Student: The target is the PTS IIA-like nitrogen regulatory protein PtsN, from Gammaproteobacteria.

Target sequence: MLISDLLSPEKIHCDVHSNSKKRLLELISEELARNSENVSQREIFESLCARERLGSTGLGNGVAIPHGRVKGTDRVEVSFMRLKKPLAFDAIDGEPVDLLFALAVPESCGETHLKLLSQVAEIFSDHELLKELRSADDSGRLLKLLSQARH

Starting nanobody sequence: EVQLVESGGGLVQAGGSLRLFCAASGFTLRNFLLAWLRQAPGKRREWVAYILNPNFIDYADSVRDRFTISRDNAKNTVSLQMNSLKPEDTAIYFCAALLKGRGAPVESPKYGAHWGQGTQVTVSS

Computed backbone of the complex, before any changes:
């Protein structure tokens, strides 16, 4: 399972606006719940918030990986969001965040959850890719960038 | 030669503590997602804790508040402090450094992770 296999154009949003971390996590949870029949937006939101309370998922350099485990599903849900304006996210370097890759993973995922987080962290460690993600014109271009294999 | 070696396992009574260590040689752990996993007899291997940076840490629900993962980039190690141990914590414990394998499926042999050989932890009642 690659991150690219979980992405589709409707899961990628550019020019997202939010005034607060809490509201942003609400928007993210709405998106992650959009096609779920078994998991509500509130369940996902509560899981994302619970994870954030353990320590911010803001990695520094303007990127974050909000994630949480959810019961009642066997599907991984993902979304990528680029914010119109960077937002305070309590990131480790104290800088605001403008790129987020969010995951809701089944509680029964085992090692897959770690491997998916590792793939996203690798994507967000690529300085040149971040520049391209920030300058991309639309979600189609963002999808191509996020789906590319690089070594 | 790329290698991860676990140590610190052993026999301990319920309620006791152990500290596991994992040392890397042949590569640096900096910027890797580091994890501890465990496999009890007759069970599937399960994740226990992971760490990317001081704010990017999580634990399995069964060990939360009892176990603490930490990393020391200067010593090229990751450790797991295990407190209030229970018999159900009995397992072989493995550390893992999840490699940059972008473009390879996580199920693929080419998606790389370095794994240690494991260290046995036995918690007696």
């Amino acid at each position: 399972m690659l991150i690219s296999d979980l992405l589709s154009p409707e899961k990628i949003h550019c020019d997202v606006h939010s005034n607060s971390k809490k509201r942003l996590l609400e928007l993210i949870s709405e998106e992650l719940a959009r096609n779920s029949e078994n998991v509500s937006q509130r369940e996902i939101f509560e899981s994302l918030c619970a994870r954030e309370r353990l320590g911010s998922t803001g990695l520094g350099n303007g990127v974050a990986i909000p994630h949480g485990r959810v019961k009642g599903t066997d599907r991984v849900e993902v979304s990528f969001m680029r914010l119109k304006k960077p937002l305070a996210f309590d990131a480790i370097d104290g800088e605001p965040v403008d790129l987020l890759f969010a995951l809701a993973v089944p509680e029964s995922c085992g090692e897959t959850h770690l491997k998916l987080l590792s793939q996203v962290a690798e994507i967000f460690s690529d300085h040149e890719l971040l520049k391209e993600l920030r300058s991309a014109d639309d979600s189609g271009r963002l999808l191509k960038l996020l789906s590319q294999a690089r070594h | 030669e790329v290698q991860l070696v676990e140590s610190g396992g052993g026999l301990v009574q319920a309620g006791g503590s152990l500290r596991l260590f994992c040392a890397a040689s042949g590569f640096t752990l900096r910027n890797f997602l580091l994890a501890w996993l465990r496999q009890a007899p007759g069970k599937r291997r399960e994740w226990v804790a992971y760490i990317l940076n001081p704010n990017f840490i999580d634990y399995a629900d069964s060990v939360r508040d009892r176990f603490t993962i930490s990393r020391d980039n200067a010593k090229n190690t990751v450790s797991l402090q295990m407190n209030s141990l229970k018999p159900e914590d009995t397992a072989i414990y493995f550390c893992a450094a999840l490699l940059k394998g972008r473009g390879a499926p996580v199920e693929s042999p080419k998606y790389g992770a370095h794994w240690g050989q494991g260290t046995q932890v036995t918690v007696s009642s």

Tutor: All the structures and outcomes here are computed predictions about the interface, not measurements.

Student: Numbering sequentially along each chain, what does Gly101→Val do in the nanobody's CDR3?

Tutor: Gly101 only grazes the target's Glu122. The mutant ranks lower, so the starting design remains the running best. No reliable binding arrangement emerges with valine, perhaps because the loop needs glycine's small size or backbone freedom.

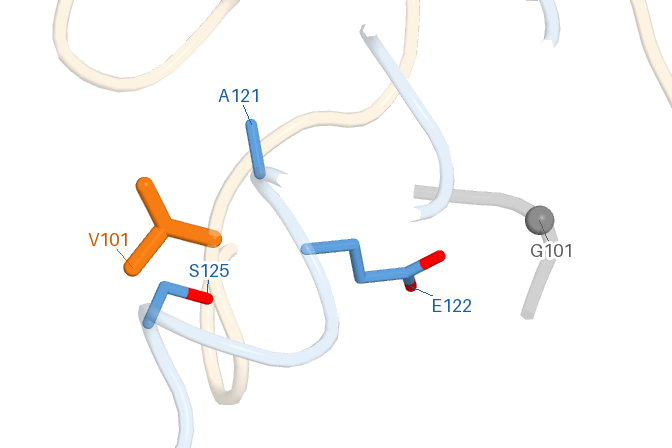
Gly101→Val is overlaid on the earlier pose near target Ala121, Glu122 and Ser125, with the old residue gray, the new one orange and target residues blue. Throughout, dashed lines are the polar contacts of just the one model drawn; the description keeps to bonds found in a majority of the models.

Student: What about Tyr50→His in CDR2?

Tutor: Tyr50 hydrogen-bonds to the target's Arg51 and His67 and rests against His113, Leu114 and Leu117. The mutant ranks higher and becomes the running best. His50 keeps only the Leu114 contact, but the binder's Leu33 and Ala35 now reach that leucine too. The smaller ring may let this face settle around Leu114, outweighing the lost hydrogen bonds.

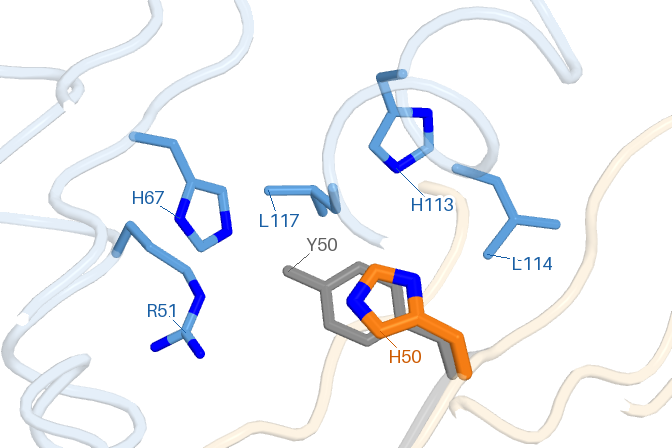
Tyr50→His is shown with target Arg51, His67, His113, Leu114 and Leu117.

Student: With His50 in place, how does Gly101→Val fare?

Tutor: The glycine still just brushes target Glu122. This time the mutant ranks far lower, again without a dependable placement on the target. His50 apparently does nothing to make valine acceptable here.

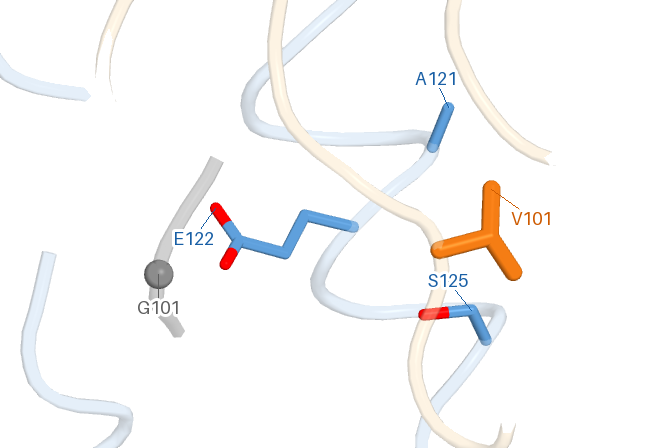
Gly101→Val is overlaid on the earlier pose beside target Ala121, Glu122 and Ser125.

Student: And Gly101→Phe?

Tutor: This replaces the same glycine, at the edge of target Glu122, with an aromatic residue. It gives a far poorer predicted binder whose position is uncertain. With both a branched side chain and a flat ring disfavored, the likely need is for little bulk or a flexible backbone.

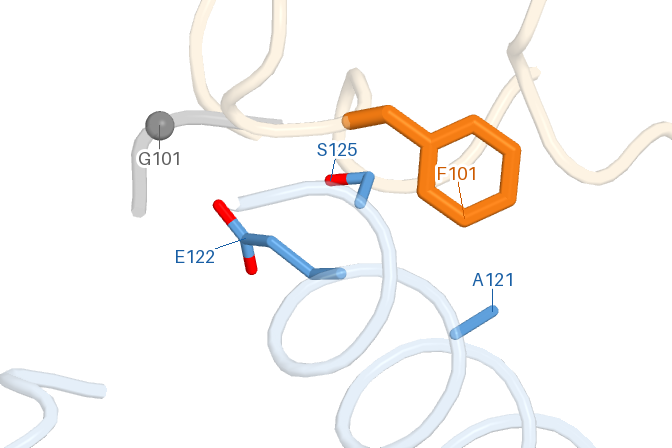
Gly101→Phe is superimposed on the earlier pose near target Ala121, Glu122 and Ser125.

Student: What happens with Asn55→Ser in CDR2?

Tutor: Asn55 lies against the target's Gly55 and makes a backbone hydrogen bond with its Arg51. The mutant ranks far lower. There is no trustworthy complex to inspect, but since serine is also small and polar, asparagine's particular shape may matter.

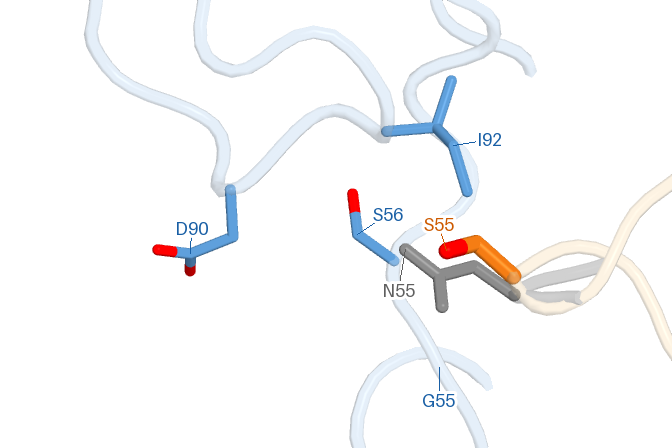
Asn55→Ser is overlaid on the earlier pose with target Gly55, Ser56, Asp90 and Ile92.

Student: How does Lys100→Tyr in CDR3 compare?

Tutor: Lys100 makes only glancing contact with target Glu122. Tyrosine ranks far lower. It meets target Ala121, while binder Leu98 gains target Lys115 and binder Trp115 gains target Glu111. However, binder Pro54 loses target Ile92, and binder Val106 loses target Lys115. Accommodating the large ring may shift the whole nanobody unfavorably.

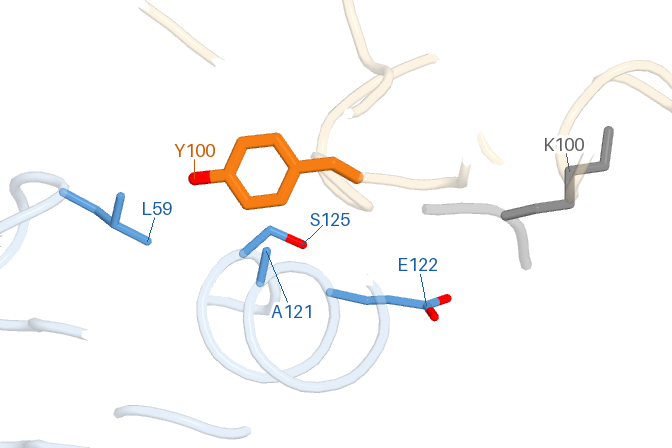
Lys100→Tyr is shown near target Leu59, Ala121, Glu122 and Ser125, with the old binder overlaid on the new pose.

Student: What does Asp58→Trp do in CDR2?

Tutor: In the running best, Asp58 forms a salt bridge with target Arg69. The mutant is a far poorer predicted binder, with no convincing fit to the target. Tryptophan removes the negative charge and adds considerable bulk, and either could be responsible.

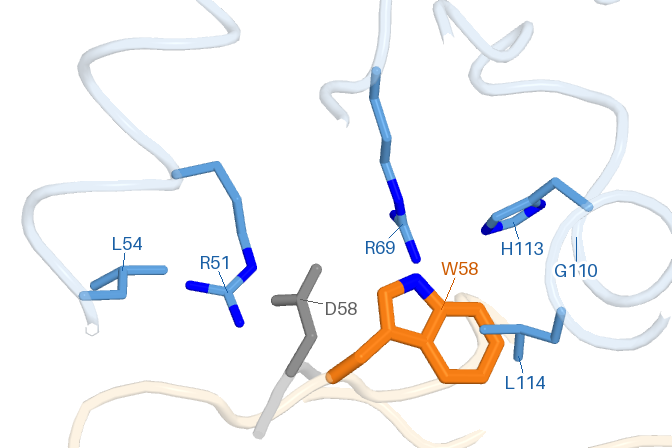
Asp58→Trp appears among target Arg51, Leu54, Arg69, Gly110, His113 and Leu114.

Student: And Val106→Ser in CDR3?

Tutor: Val106 nestles against the target's Met1, Lys115 and Gln119. Serine ranks far lower and leaves the binding arrangement unresolved. A small hydroxyl group is probably a poor substitute for valine's nonpolar surface against methionine and the carbon stretches of lysine and glutamine.

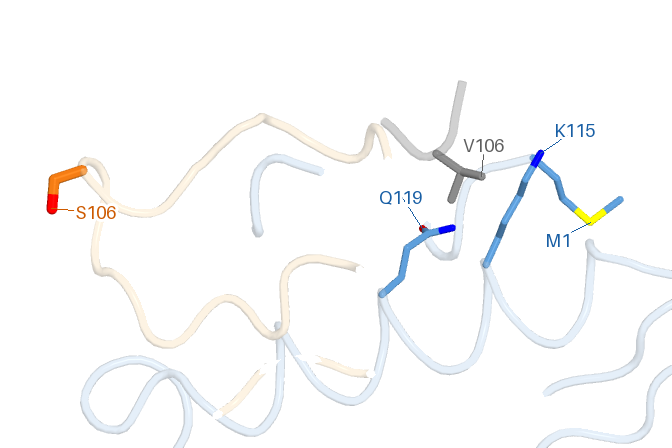
Val106→Ser is overlaid on the earlier pose beside target Met1, Lys115 and Gln119.

Student: What about Ala35→Ile in CDR1?

Tutor: Ala35 is one of the binder residues gathered around target Leu114. This mutant ranks far lower and cannot be placed reliably. Isoleucine suits leucine chemically, so the likelier problem is space: a gap that fits a methyl group may not hold a branched chain.

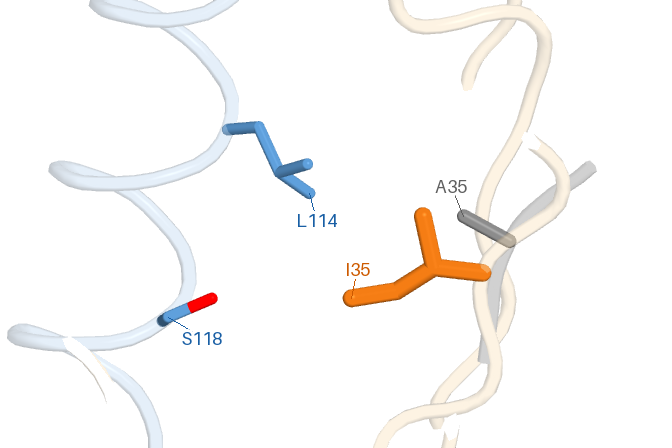
Ala35→Ile is shown with target Leu114 and Ser118.

Student: How does Asn55→Arg turn out?

Tutor: Asn55 has its contact with target Gly55 and its backbone hydrogen bond with target Arg51. Arginine makes a far poorer predicted binder, with no well-defined complex. Since a longer and a shorter side chain both lose out, asparagine may be supporting the shape of the CDR2 turn.

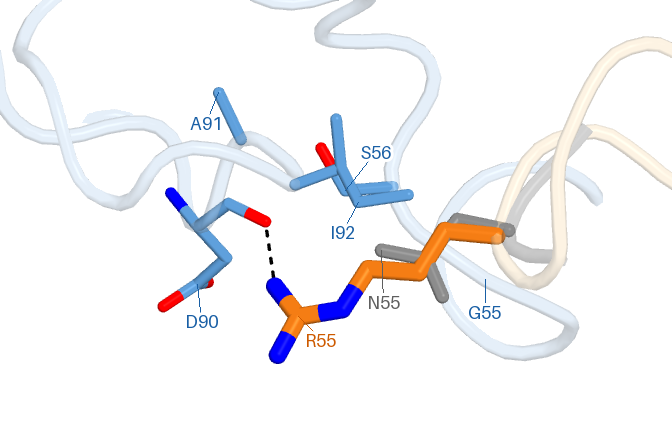
Asn55→Arg appears near target Gly55, Ser56, Asp90, Ala91 and Ile92.

Student: And Ile57→Asp, in the same loop?

Tutor: Ile57 only skims the target's Arg51 and Leu54. The mutant ranks lower, so the running best still carries just Tyr50→His. Asp57 makes a backbone hydrogen bond with Arg51, but no salt bridge appears, and binder Val106 loses target Lys115. Bringing a charge to the interface without pairing it may cost more than the hydrogen bond returns.

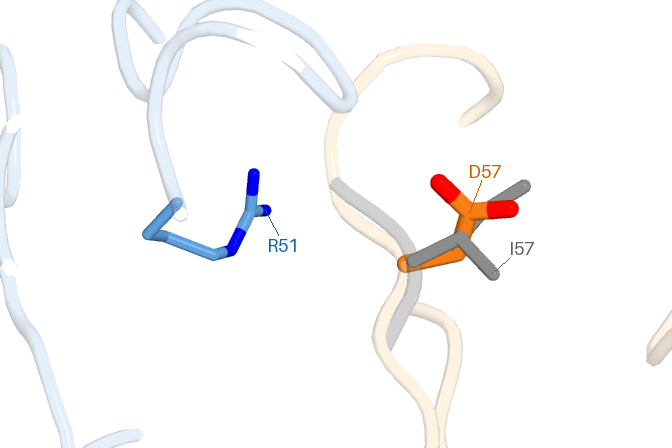
Ile57→Asp is shown beside target Arg51.

Student: What does Tyr111→Asp do in CDR3?

Tutor: Tyr111 hydrogen-bonds to target Ser118 in the starting design, but has no consistent partner in the running best. The mutant is a better predicted binder, and Asp111 is carried forward with His50. The aspartate just reaches target Lys115, which now contacts binder Leu98 in place of Val106. A negative charge near that lysine may help, though so faint a contact does not fully explain the gain.

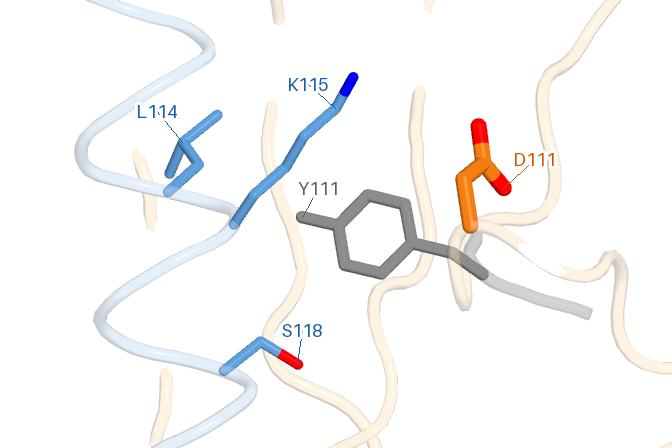
Tyr111→Asp appears with target Leu114, Lys115 and Ser118.

Student: What about Asn53→Tyr in CDR2?

Tutor: Asn53 sits against target Ile92. The mutant ranks far lower. Tyrosine keeps Ile92 and adds target Leu59, but binder Leu33 parts from target Ser118, and binder Asn55 from target Gly55. The ring seems to gain its local contact at the expense of the fit elsewhere.

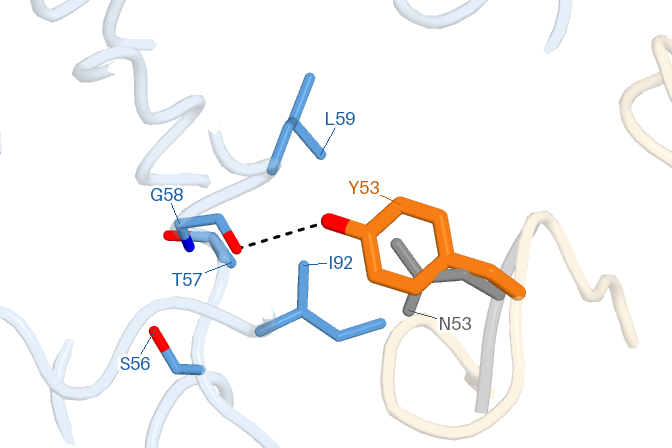
Asn53→Tyr is shown among target Ser56, Thr57, Gly58, Leu59 and Ile92.

Student: How does Asn55→Tyr compare?

Tutor: In the current running best, Asn55 simply rests on target Gly55. Tyrosine ranks far lower, with no credible placement. Small polar, long charged and aromatic replacements all fare badly, which is consistent with asparagine having a structural role in the loop.

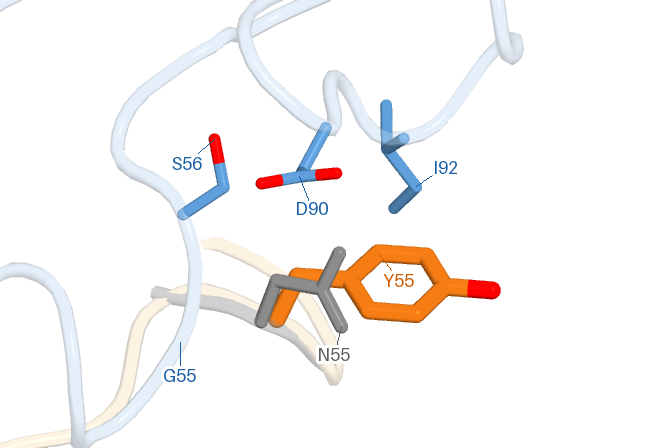
Asn55→Tyr is overlaid on the earlier pose near target Gly55, Ser56, Asp90 and Ile92.

Student: And Lys100→Val in CDR3?

Tutor: Lys100 is only in loose contact with the target's Ser118, Ala121, Glu122 and Ser125. The mutant ranks far higher and becomes the running best. Val100 fits against Ser118 and Ala121, and its backbone hydrogen-bonds to the backbone of Glu122. A compact nonpolar side chain probably lets the loop lie close to this helix in a way that long lysine and bulky tyrosine do not.

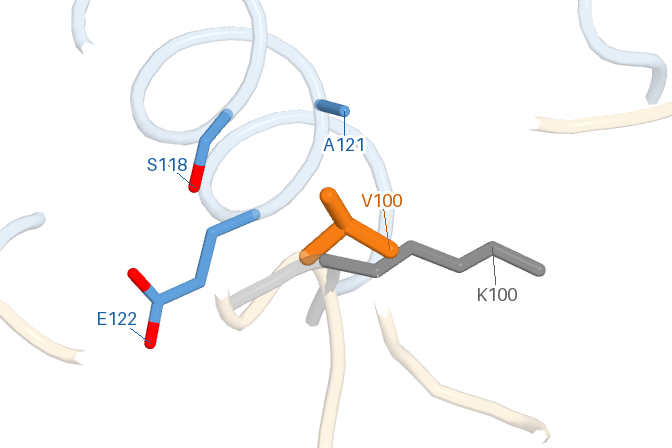
Lys100→Val is shown with target Ser118, Ala121 and Glu122.

Student: Which design ranks highest overall?

Tutor: The one carrying Tyr50→His, Tyr111→Asp and Lys100→Val, which is a far better predicted binder than the start and has a confidently modelled interface.

Its sequence is: EVQLVESGGGLVQAGGSLRLFCAASGFTLRNFLLAWLRQAPGKRREWVAHILNPNFIDYADSVRDRFTISRDNAKNTVSLQMNSLKPEDTAIYFCAALLVGRGAPVESPKDGAHWGQGTQVTVSS

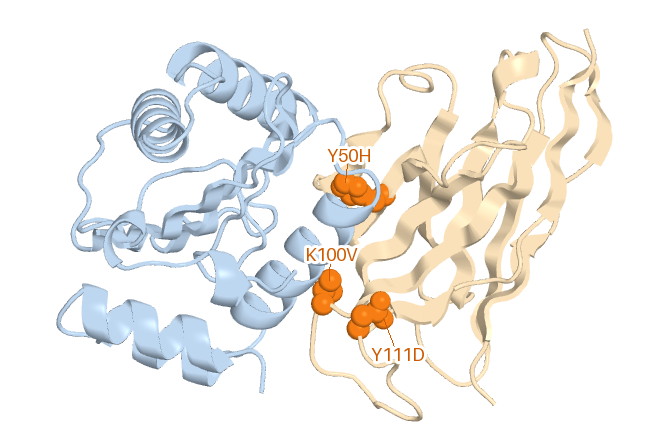
The whole final complex is shown with the target pale blue, the binder pale orange and the side chains that differ from the start as orange spheres.

Student: So what does this target want from a binder?

Tutor: The predictions favor a close, largely nonpolar fit around target Leu114, supplied by the binder's Leu33, Ala35, Leu37, Trp47, His50 and Leu98. Modest size is preferred at two of these positions: alanine over isoleucine at 35, and histidine over tyrosine at 50. Further along the target helix, they favor compact Val100 against Ser118 and Ala121, with backbone hydrogen bonds from binder Leu99 to target Ser118 and from Val100 to target Glu122.

Around that core, binder Arg45 pairs with target Glu111 and binder Asp61 with target Arg69, while binder Phe56 covers the target's Thr57, Leu59, His67 and Leu117, although no mutant tests these three positions. The predictions also favor aspartate at binder position 111, near target Lys115, and keeping the binder's Asn53, Asn55, Ile57, Asp58, Gly101 and Val106 over the replacements tried.

They disfavor added bulk at binder positions 35, 53, 58 and 101, tyrosine at 100, aspartate at 57, serine at 106 and every tested substitute for Asn55. On this surface, a side chain that lets its neighbors stay close to the target appears to count for more than one that merely adds contacts of its own.